Side-chain changes in a minibinder against a DUF302 protein

A methionine lay at the heart of the site, on a target strand that offered a binder both backbone hydrogen bonds and nonpolar side chains. The target was a DUF302 domain-containing protein from Vibrionaceae, and the binder was a 67-residue minibinder.

Target sequence: MTTKIKRFLIATAILMNTQATFSAEEKVEQLGLFTNVGSACPFTIDQVYNAVEGEFVRARVKPSDNLLFNLNISVSCIAITNQAGNKTGYAVSYDIRYGTKMEGETNVLIETPQYGSMLVGGDGAGSSLFFINAIKNSTSSALTDFLKMTME

Starting binder: SRIIDSDEIIFDVDDGDEAEVNKNDVSPGDLVIFRVIFNDDDDDVDRYILFAYLNDDGTITAFLFQL

A model of the two together, with the target as the first chain:
């Protein structure tokens, strides 16, 4: 009776210590998120936001309404039209930079690092997925660097 | 200002190629050249050059020139 009670209490204490250790060590970083998408793009701001938010979740970074330190994602697009007047594709410019925004002020973007690219593709679903995936992958790179900055 | 020449891409209505140029390799005022092959419905192959400038505000100015 007494030996079984001691073993049970030790196992319970180990589990409680393990849970407390994990809970005490778990830290969810937060980063402001600022997203803009031009009206000429073959995708919506919601599609970009959902892809970017997915990368935040995978990195265990909570998107924050506090924009004092933020990740700024700006996307602009130009439709490519052939001489017959048919839309055949898009040129996409996206910019991913850290920024700082005081309440009531314009977001001030940090010049480097830059995670953005210039993209060119067609007007089909495959190219739209390519554009979104490029933004998503660059967001992942920015979040990786953000997390490296928070270590220590 | 530099001229950055990308790989040739094919714009197909159903299955087009894509290109990417990292902005760390581009400065505002640089000219980026995308060589474009545009396939028409059946049998026409038209060759184009897309000229693209990266503007100071991060947007693109671009136009398509038929060869």
């Amino acid at each position: 009776m007494t030996t079984k009670i001691k073993r049970f209490l030790i196992a319970t204490a180990i589990l409680m210590n393990t849970q407390a250790t994990f809970s005490a060590e778990e830290k969810v970083e937060q980063l402001g998120l600022f997203t803009n998408v031009g009206s000429a793009c073959p995708f919506t701001i919601d599609q970009v936001y959902n892809a970017v938010e997915g990368e935040f979740v995978r990195a265990r970074v909570k998107p924050s309404d506090n924009l004092l330190f933020n990740l700024n994602i700006s996307v602009s697009c130009i439709a490519i039209t052939n001489q017959a007047g048919n839309k055949t594709g898009y040129a996409v410019s996206y910019d991913i930079r850290y920024g700082t925004k005081m309440e009531g002020e314009t977001n001030v973007l940090i010049e480097t690092p830059q995670y953005g690219s210039m993209l060119v593709g067609g007007d089909g679903a495959g190219s739209s997925l390519f554009f979104i995936n490029a933004i998503k992958n660059s967001t992942s790179s920015a979040l990786t660097d953000f997390l490296k900055m928070t270590m220590e | 200002s530099r001229i950055i020449d990308s790989d040739e891409i094919i714009f197909d209505v159903d299955d087009g190629d894509e290109a990417e140029v990292n902005k760390n390799d581009v400065s505002p005022g640089d000219l980026v050249i995308f060589r474009v092959i545009f396939n028409d419905d059946d049998d026409d192959v038209d060759r184009y050059i897309l000229f693209a400038y990266l503007n100071d505000d991060g947007t693109i100015t671009a136009f398509l020139f038929q060869l």

All structures here were predicted, and every binding outcome was computed from them, not measured. At the start, binder A19, V21 and K23 paired their backbones with target V120, M118 and G116, while the binder's other strands covered target I80, M118 and V120. Each variant was made from, and compared with, the best design so far, called the template.

1. L50Y with Q66K was predicted to be strongly detrimental to binding. In the template, binder L50 rested against target I80 and V120, and binder Q66 hydrogen-bonded to target Q83. The variant could not be placed reliably on the target. Tyrosine may have crowded a nonpolar patch, but the two changes were not separated.

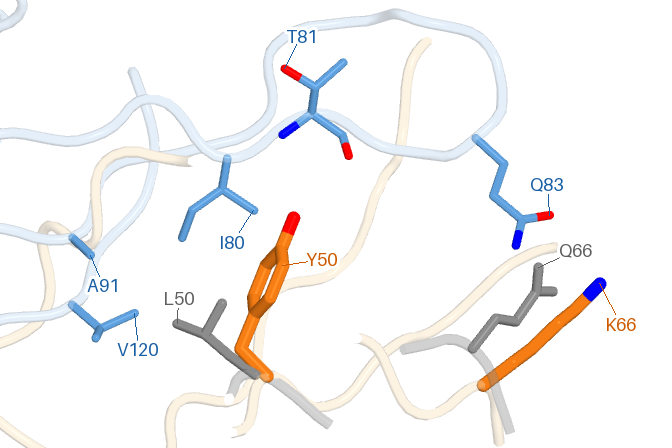
L50Y and Q66K laid onto the template's pose near target I80, Q83 and V120, with old side chains gray, new ones orange and target residues blue. Throughout, dashed lines are the polar contacts of just the one model drawn; the text counts only contacts that most of the models share.

2. With K23L and Q66G, modelled binding came out weaker than for the template. Binder loop residue K23 had hydrogen-bonded to target S93 and the Y94 backbone, and binder Q66 to target Q83. Neither replacement had a side chain able to make those bonds, a plausible cost, although no dependable pose emerged to show it.

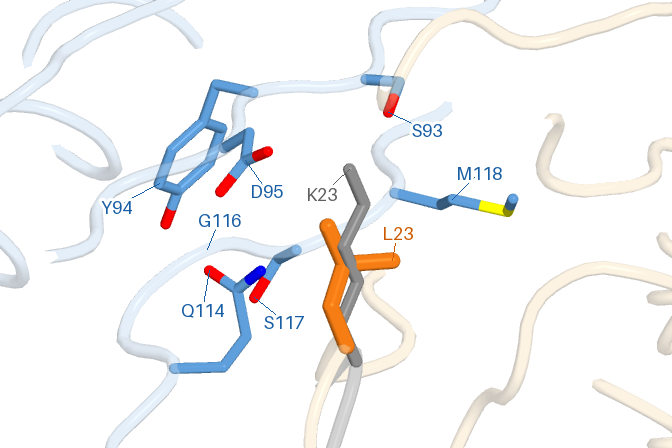
K23L beside target S93, Y94, Q114 and G116.

3. The computed effect of V21A on binding was unfavorable. In the binder's second strand, valine had paired its backbone with target M118, whereas alanine only grazed target M118 and L119. Binder K23 also lost its bonds to target S93 and Y94. Valine's branched side chain favors strands and probably helped hold this segment in register.

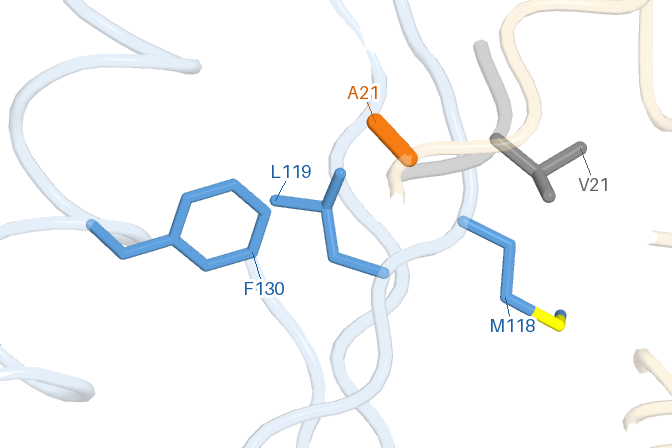
V21A near target M118, L119 and F130, with the old binder laid onto the new pose.

4. E18F was predicted to be neutral for binding. The binder's loop glutamate had hydrogen-bonded to target S127 and touched F130 on the same helix. Phenylalanine lay against target L119 and F130 instead, so new nonpolar contact may have roughly repaid the lost bond. The template was kept.

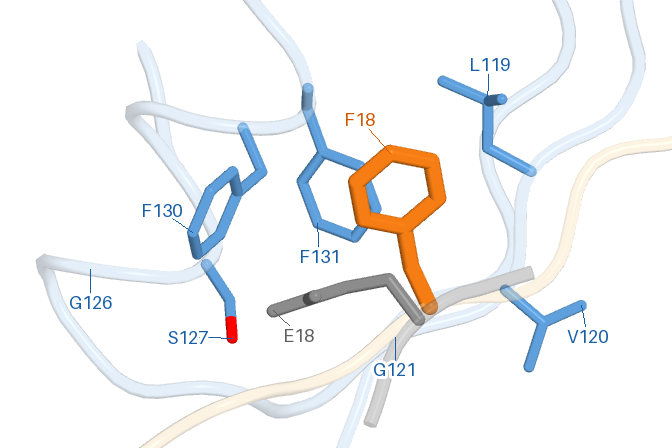
E18F among target L119, S127 and F130.

5. With E8P and F11Y, both in the first strand, expected binding was about equal to the template's. Binder position 8 had no lasting target contact either way. Tyrosine gave up the contacts F11 had made with target I80 and V120 through G122, while binder V13 reached target V120 and binder Y48 reached target T81, perhaps in compensation.

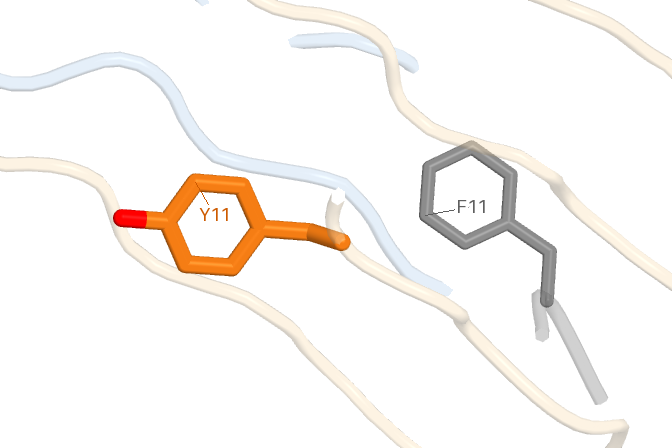
F11Y, with the old binder laid onto the new pose and no target residue near enough to draw.

6. V36I with Y48F had a favorable computed effect, and this variant became the template. Binder I36 reached target V120, where valine had made no steady contact. Binder Y48 had only brushed target N82, but F48 settled against target I80, T81 and N82, and binder D46 gained a hydrogen bond to that asparagine. An added carbon and a removed hydroxyl plausibly improved the nonpolar fit, though neither was tested alone.

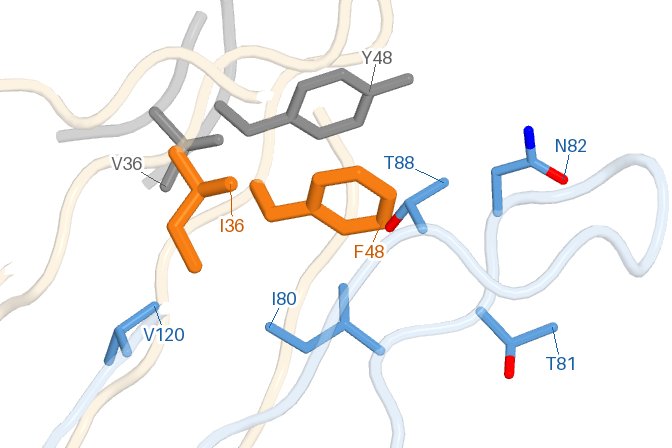
V36I and Y48F with target I80, T81, N82 and V120.

7. A19I with V26F was expected to harm binding severely. Binder A19 had paired its backbone with target V120, and binder loop residue V26 had touched target M118. No trustworthy complex was obtained. Both changes added bulk beside the paired strands, so crowding was a possible cause.

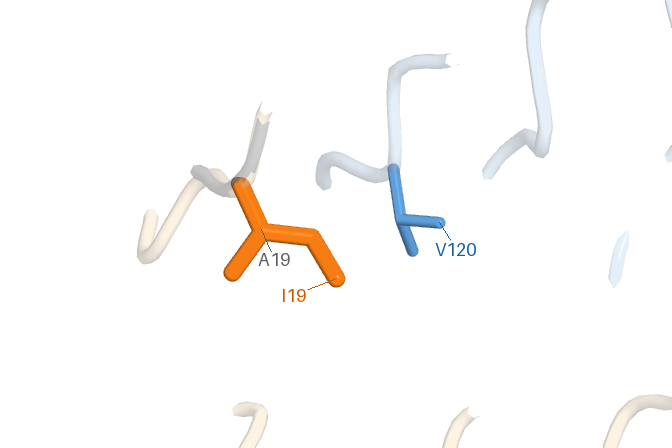
A19I next to target V120.

8. With D17I and A52Y, predicted binding came out far weaker. Binder D17 had skimmed target V120 through G122 from a loop, and binder A52 had just reached target M118 from the fourth strand. The variant's placement was uncertain, and such faint earlier contacts did not explain the loss, though tyrosine may have lacked room.

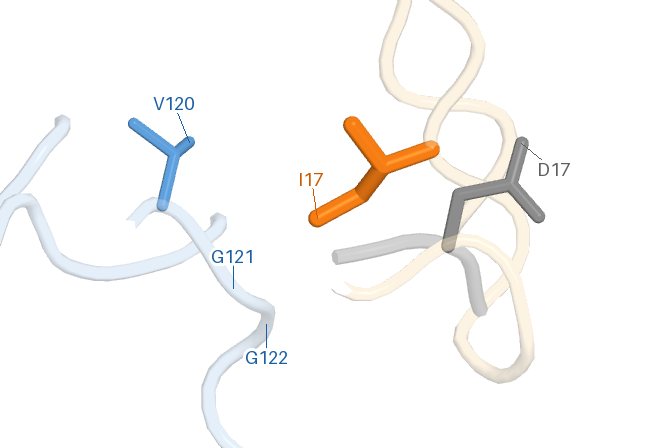
D17I by target V120, G121 and G122.

9. The modelled effect of F11L was favorable, and the change was carried forward. Binder F11 had spread across target I80, T88, G89 and V120 through G122, while leucine touched only target G121 and G122. Fewer contacts did not themselves explain the gain; the smaller side chain may have fitted more easily in the remodelled interface.

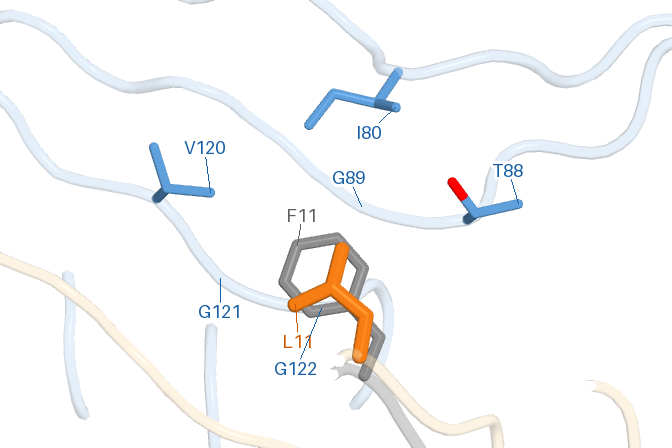
F11L with target I80, T88, G121 and G122.

10. L64V was computed to be neutral relative to the template and was not retained. Both side chains met target I80 from the binder's fifth strand, suggesting that a shorter aliphatic group was enough there.

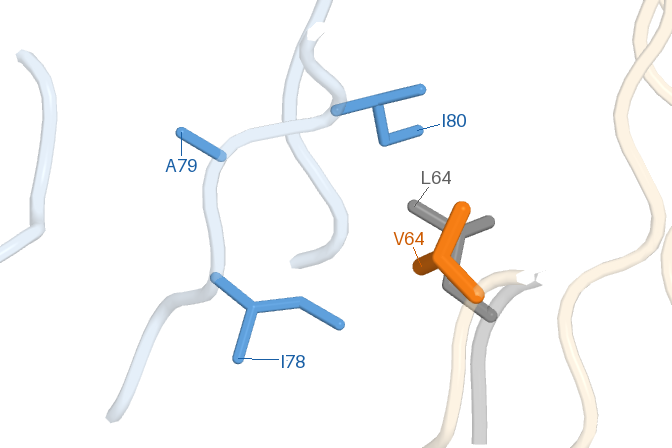
L64V alongside target I78, A79 and I80.

11. With D17F and F38T, modelled binding was much weaker. Binder position 17 stayed marginal, and T38 still touched target T88 as F38 had. Elsewhere, binder N24, D46 and Q66 lost hydrogen bonds to target Q114, N82 and Q83, respectively. Such scattered losses suggested a shift in the binder's seating, which could not be assigned to either change.

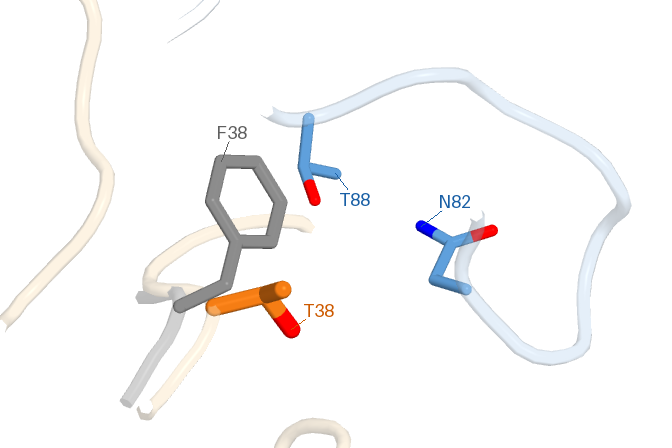
F38T near target N82 and T88.

12. A19Y with F48T registered as unfavorable in the prediction. Binder Y19 kept the backbone bond to target V120, but T48 lost the ring's contacts with target I80, T81 and N82, and binder I36 moved from target V120 to I80. Threonine was probably too small to cover that patch, although the tyrosine may also have contributed.

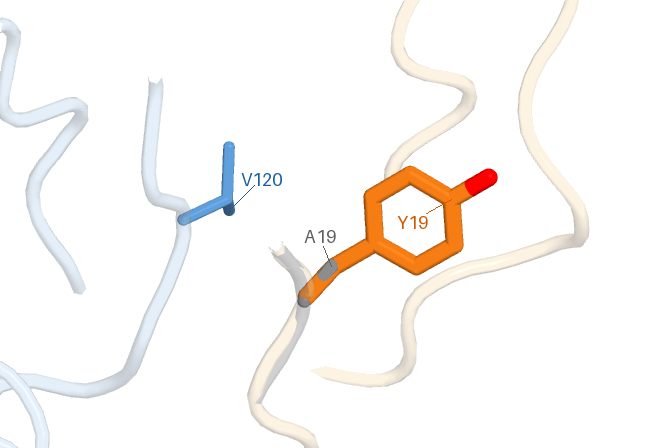
A19Y beside target V120.

13. F34R with L50E was predicted to be highly detrimental. Binder F34 had covered target M118 and V120, with binder L50 lightly touching target A91 and V120. No reliable bound arrangement was found. Burying charged groups against this nonpolar surface would be costly, which was a likely reason.

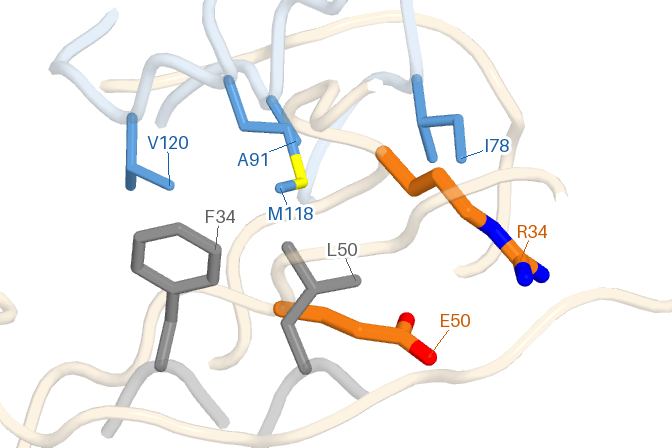
F34R and L50E laid onto the template's pose near target I78, A91, M118 and V120.

14. With E18F and A62F, computed binding came out stronger, and both entered the template. Binder F18 traded the hydrogen bond to target S127 for a seat against target G126, S127 and F130. Binder A62 had scarcely reached target I78, whereas F62 covered target I78, A91, V92 and S93. Binder K23 exchanged its bond to target S93 for a salt bridge with target D95, though near the like charge of target R97. The neutral result for E18F in variant 4 pointed toward F62 filling a gap, but that test had used an earlier template.

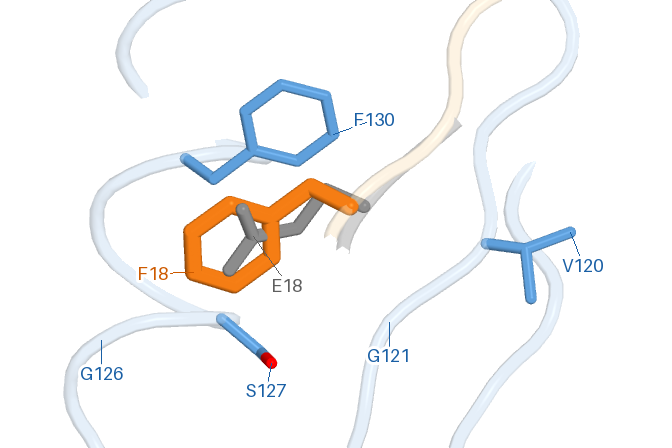
E18F with target G126, S127 and F130.

15. The predicted effect of D46E with F48V was unfavorable. In the binder's fourth strand, glutamate lost aspartate's hydrogen bond to target N82, and valine only brushed target I80 and T81, where the ring had lain closely. As in variant 12, a smaller residue at binder position 48 accompanied a setback, again alongside a second change.

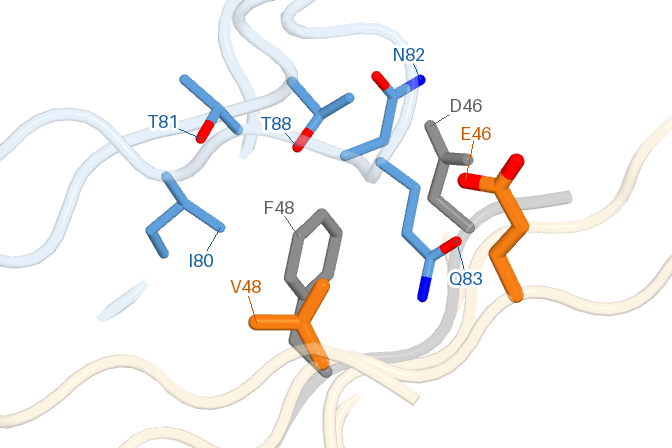
D46E and F48V near target I80, T81, N82 and Q83.

16. F18W was modelled as detrimental to binding. Tryptophan kept contact with target F130 but not with G126 or S127, and binder K23 lost its salt bridge to target D95. Despite new contacts from binder L11 and V13, the larger ring seemed to suit the target helix less well.

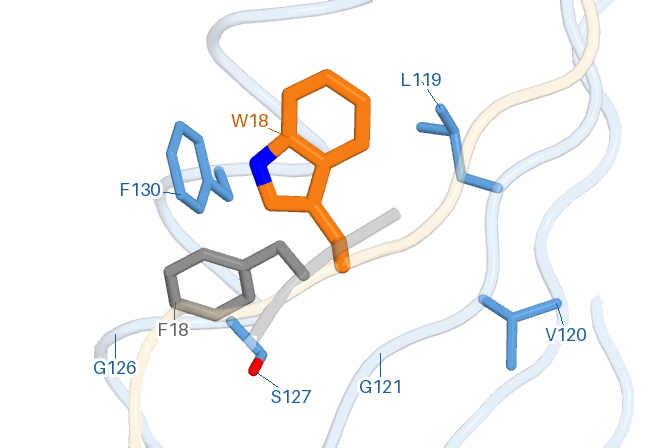
F18W beside target G126, S127 and F130.

17. With A19W and E20Y, expected binding fell far below the template's. Binder W19 retained the backbone bond to target V120, while Y20 still touched target L119 but lost glutamate's hydrogen bond to target S117. Binder F18 also left target G126 and S127. Two bulky rings on the pairing strand may have displaced the adjoining loop.

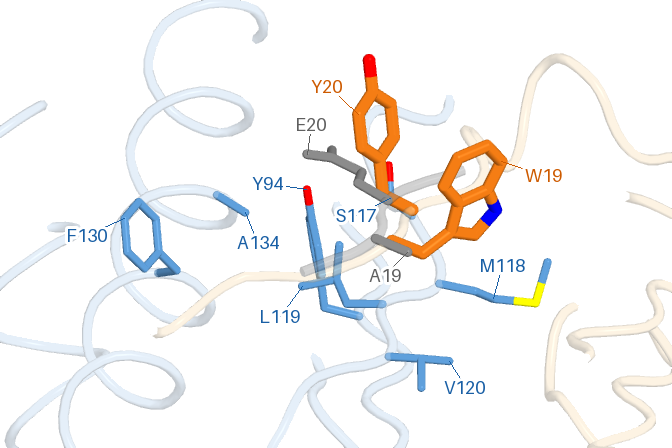
A19W and E20Y with target S117, L119, V120 and F130.

18. I60Q with L64I had an unfavorable computed effect. Binder Q60 formed hydrogen bonds to target S76 and S93 but gave up isoleucine's contact with target M118, while binder I64 stayed against target I80. The new polar bonds apparently did not repay the lost cover over the methionine, though a cost from L64I could not be excluded.

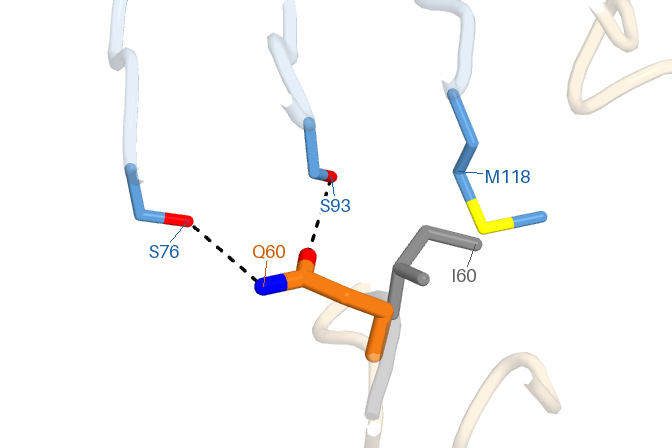
I60Q among target S76, S93 and M118.

19. L64V, made on the newer template, was predicted to be neutral and was not adopted. Leucine had touched target I80, and valine met target I78 instead, apparently an even exchange of aliphatic neighbors.

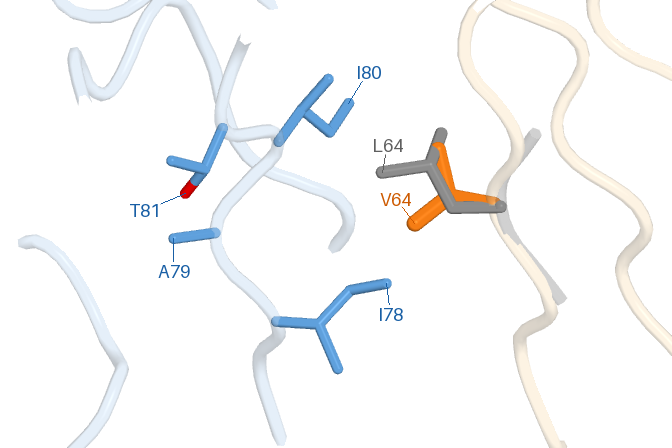
L64V near target I78, A79, I80 and T81.

The best design overall was variant 14, which carried F11L, E18F, V36I, Y48F and A62F. Its predicted binding was far better than the starting binder's, and its interface was modelled with confidence.

Final binder: SRIIDSDEIILDVDDGDFAEVNKNDVSPGDLVIFRIIFNDDDDDVDRFILFAYLNDDGTITFFLFQL

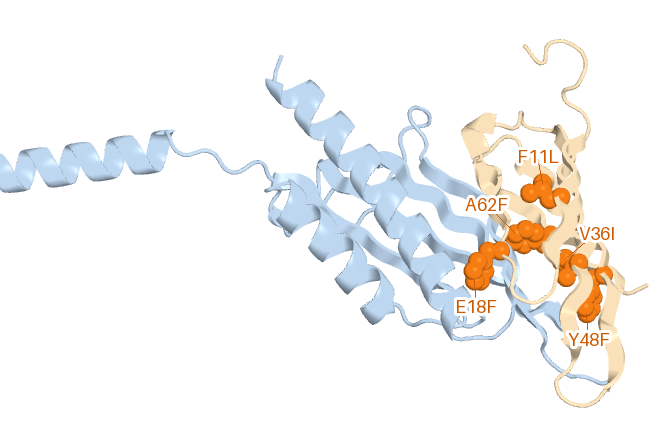
The whole final complex, with the target pale blue, the binder pale orange and side chains that differ from the start as orange spheres.

The predictions favored a binder that paired a strand with target G116 through V120 and covered the adjacent sheet with nonpolar side chains. On the pairing segment, that meant a small residue at binder position 19, valine at 21, and polar partners for the target: binder E20 for target S117 and binder K23 for target D95. Binder V32, F34, I36 and I60 covered target M118 and V120. Phenylalanines suited binder position 38 by target T88, position 48 by target I80 through N82, and position 62 by target I78 and A91, while binder D46 and Q66 supplied hydrogen bonds to the target loop at N82 and Q83.

Size mattered position by position. In the binder, leucine was favored over phenylalanine at 11 and phenylalanine over tryptophan at 18, while 64 accepted leucine or valine. Alanine at 21 was disfavored on its own. On the less certain evidence of paired changes, the predictions also argued against bulk at binder positions 19, 26, 50 and 52, nonpolar replacements for D17, small residues at 38 and 48, and charged or polar groups facing target M118 and V120.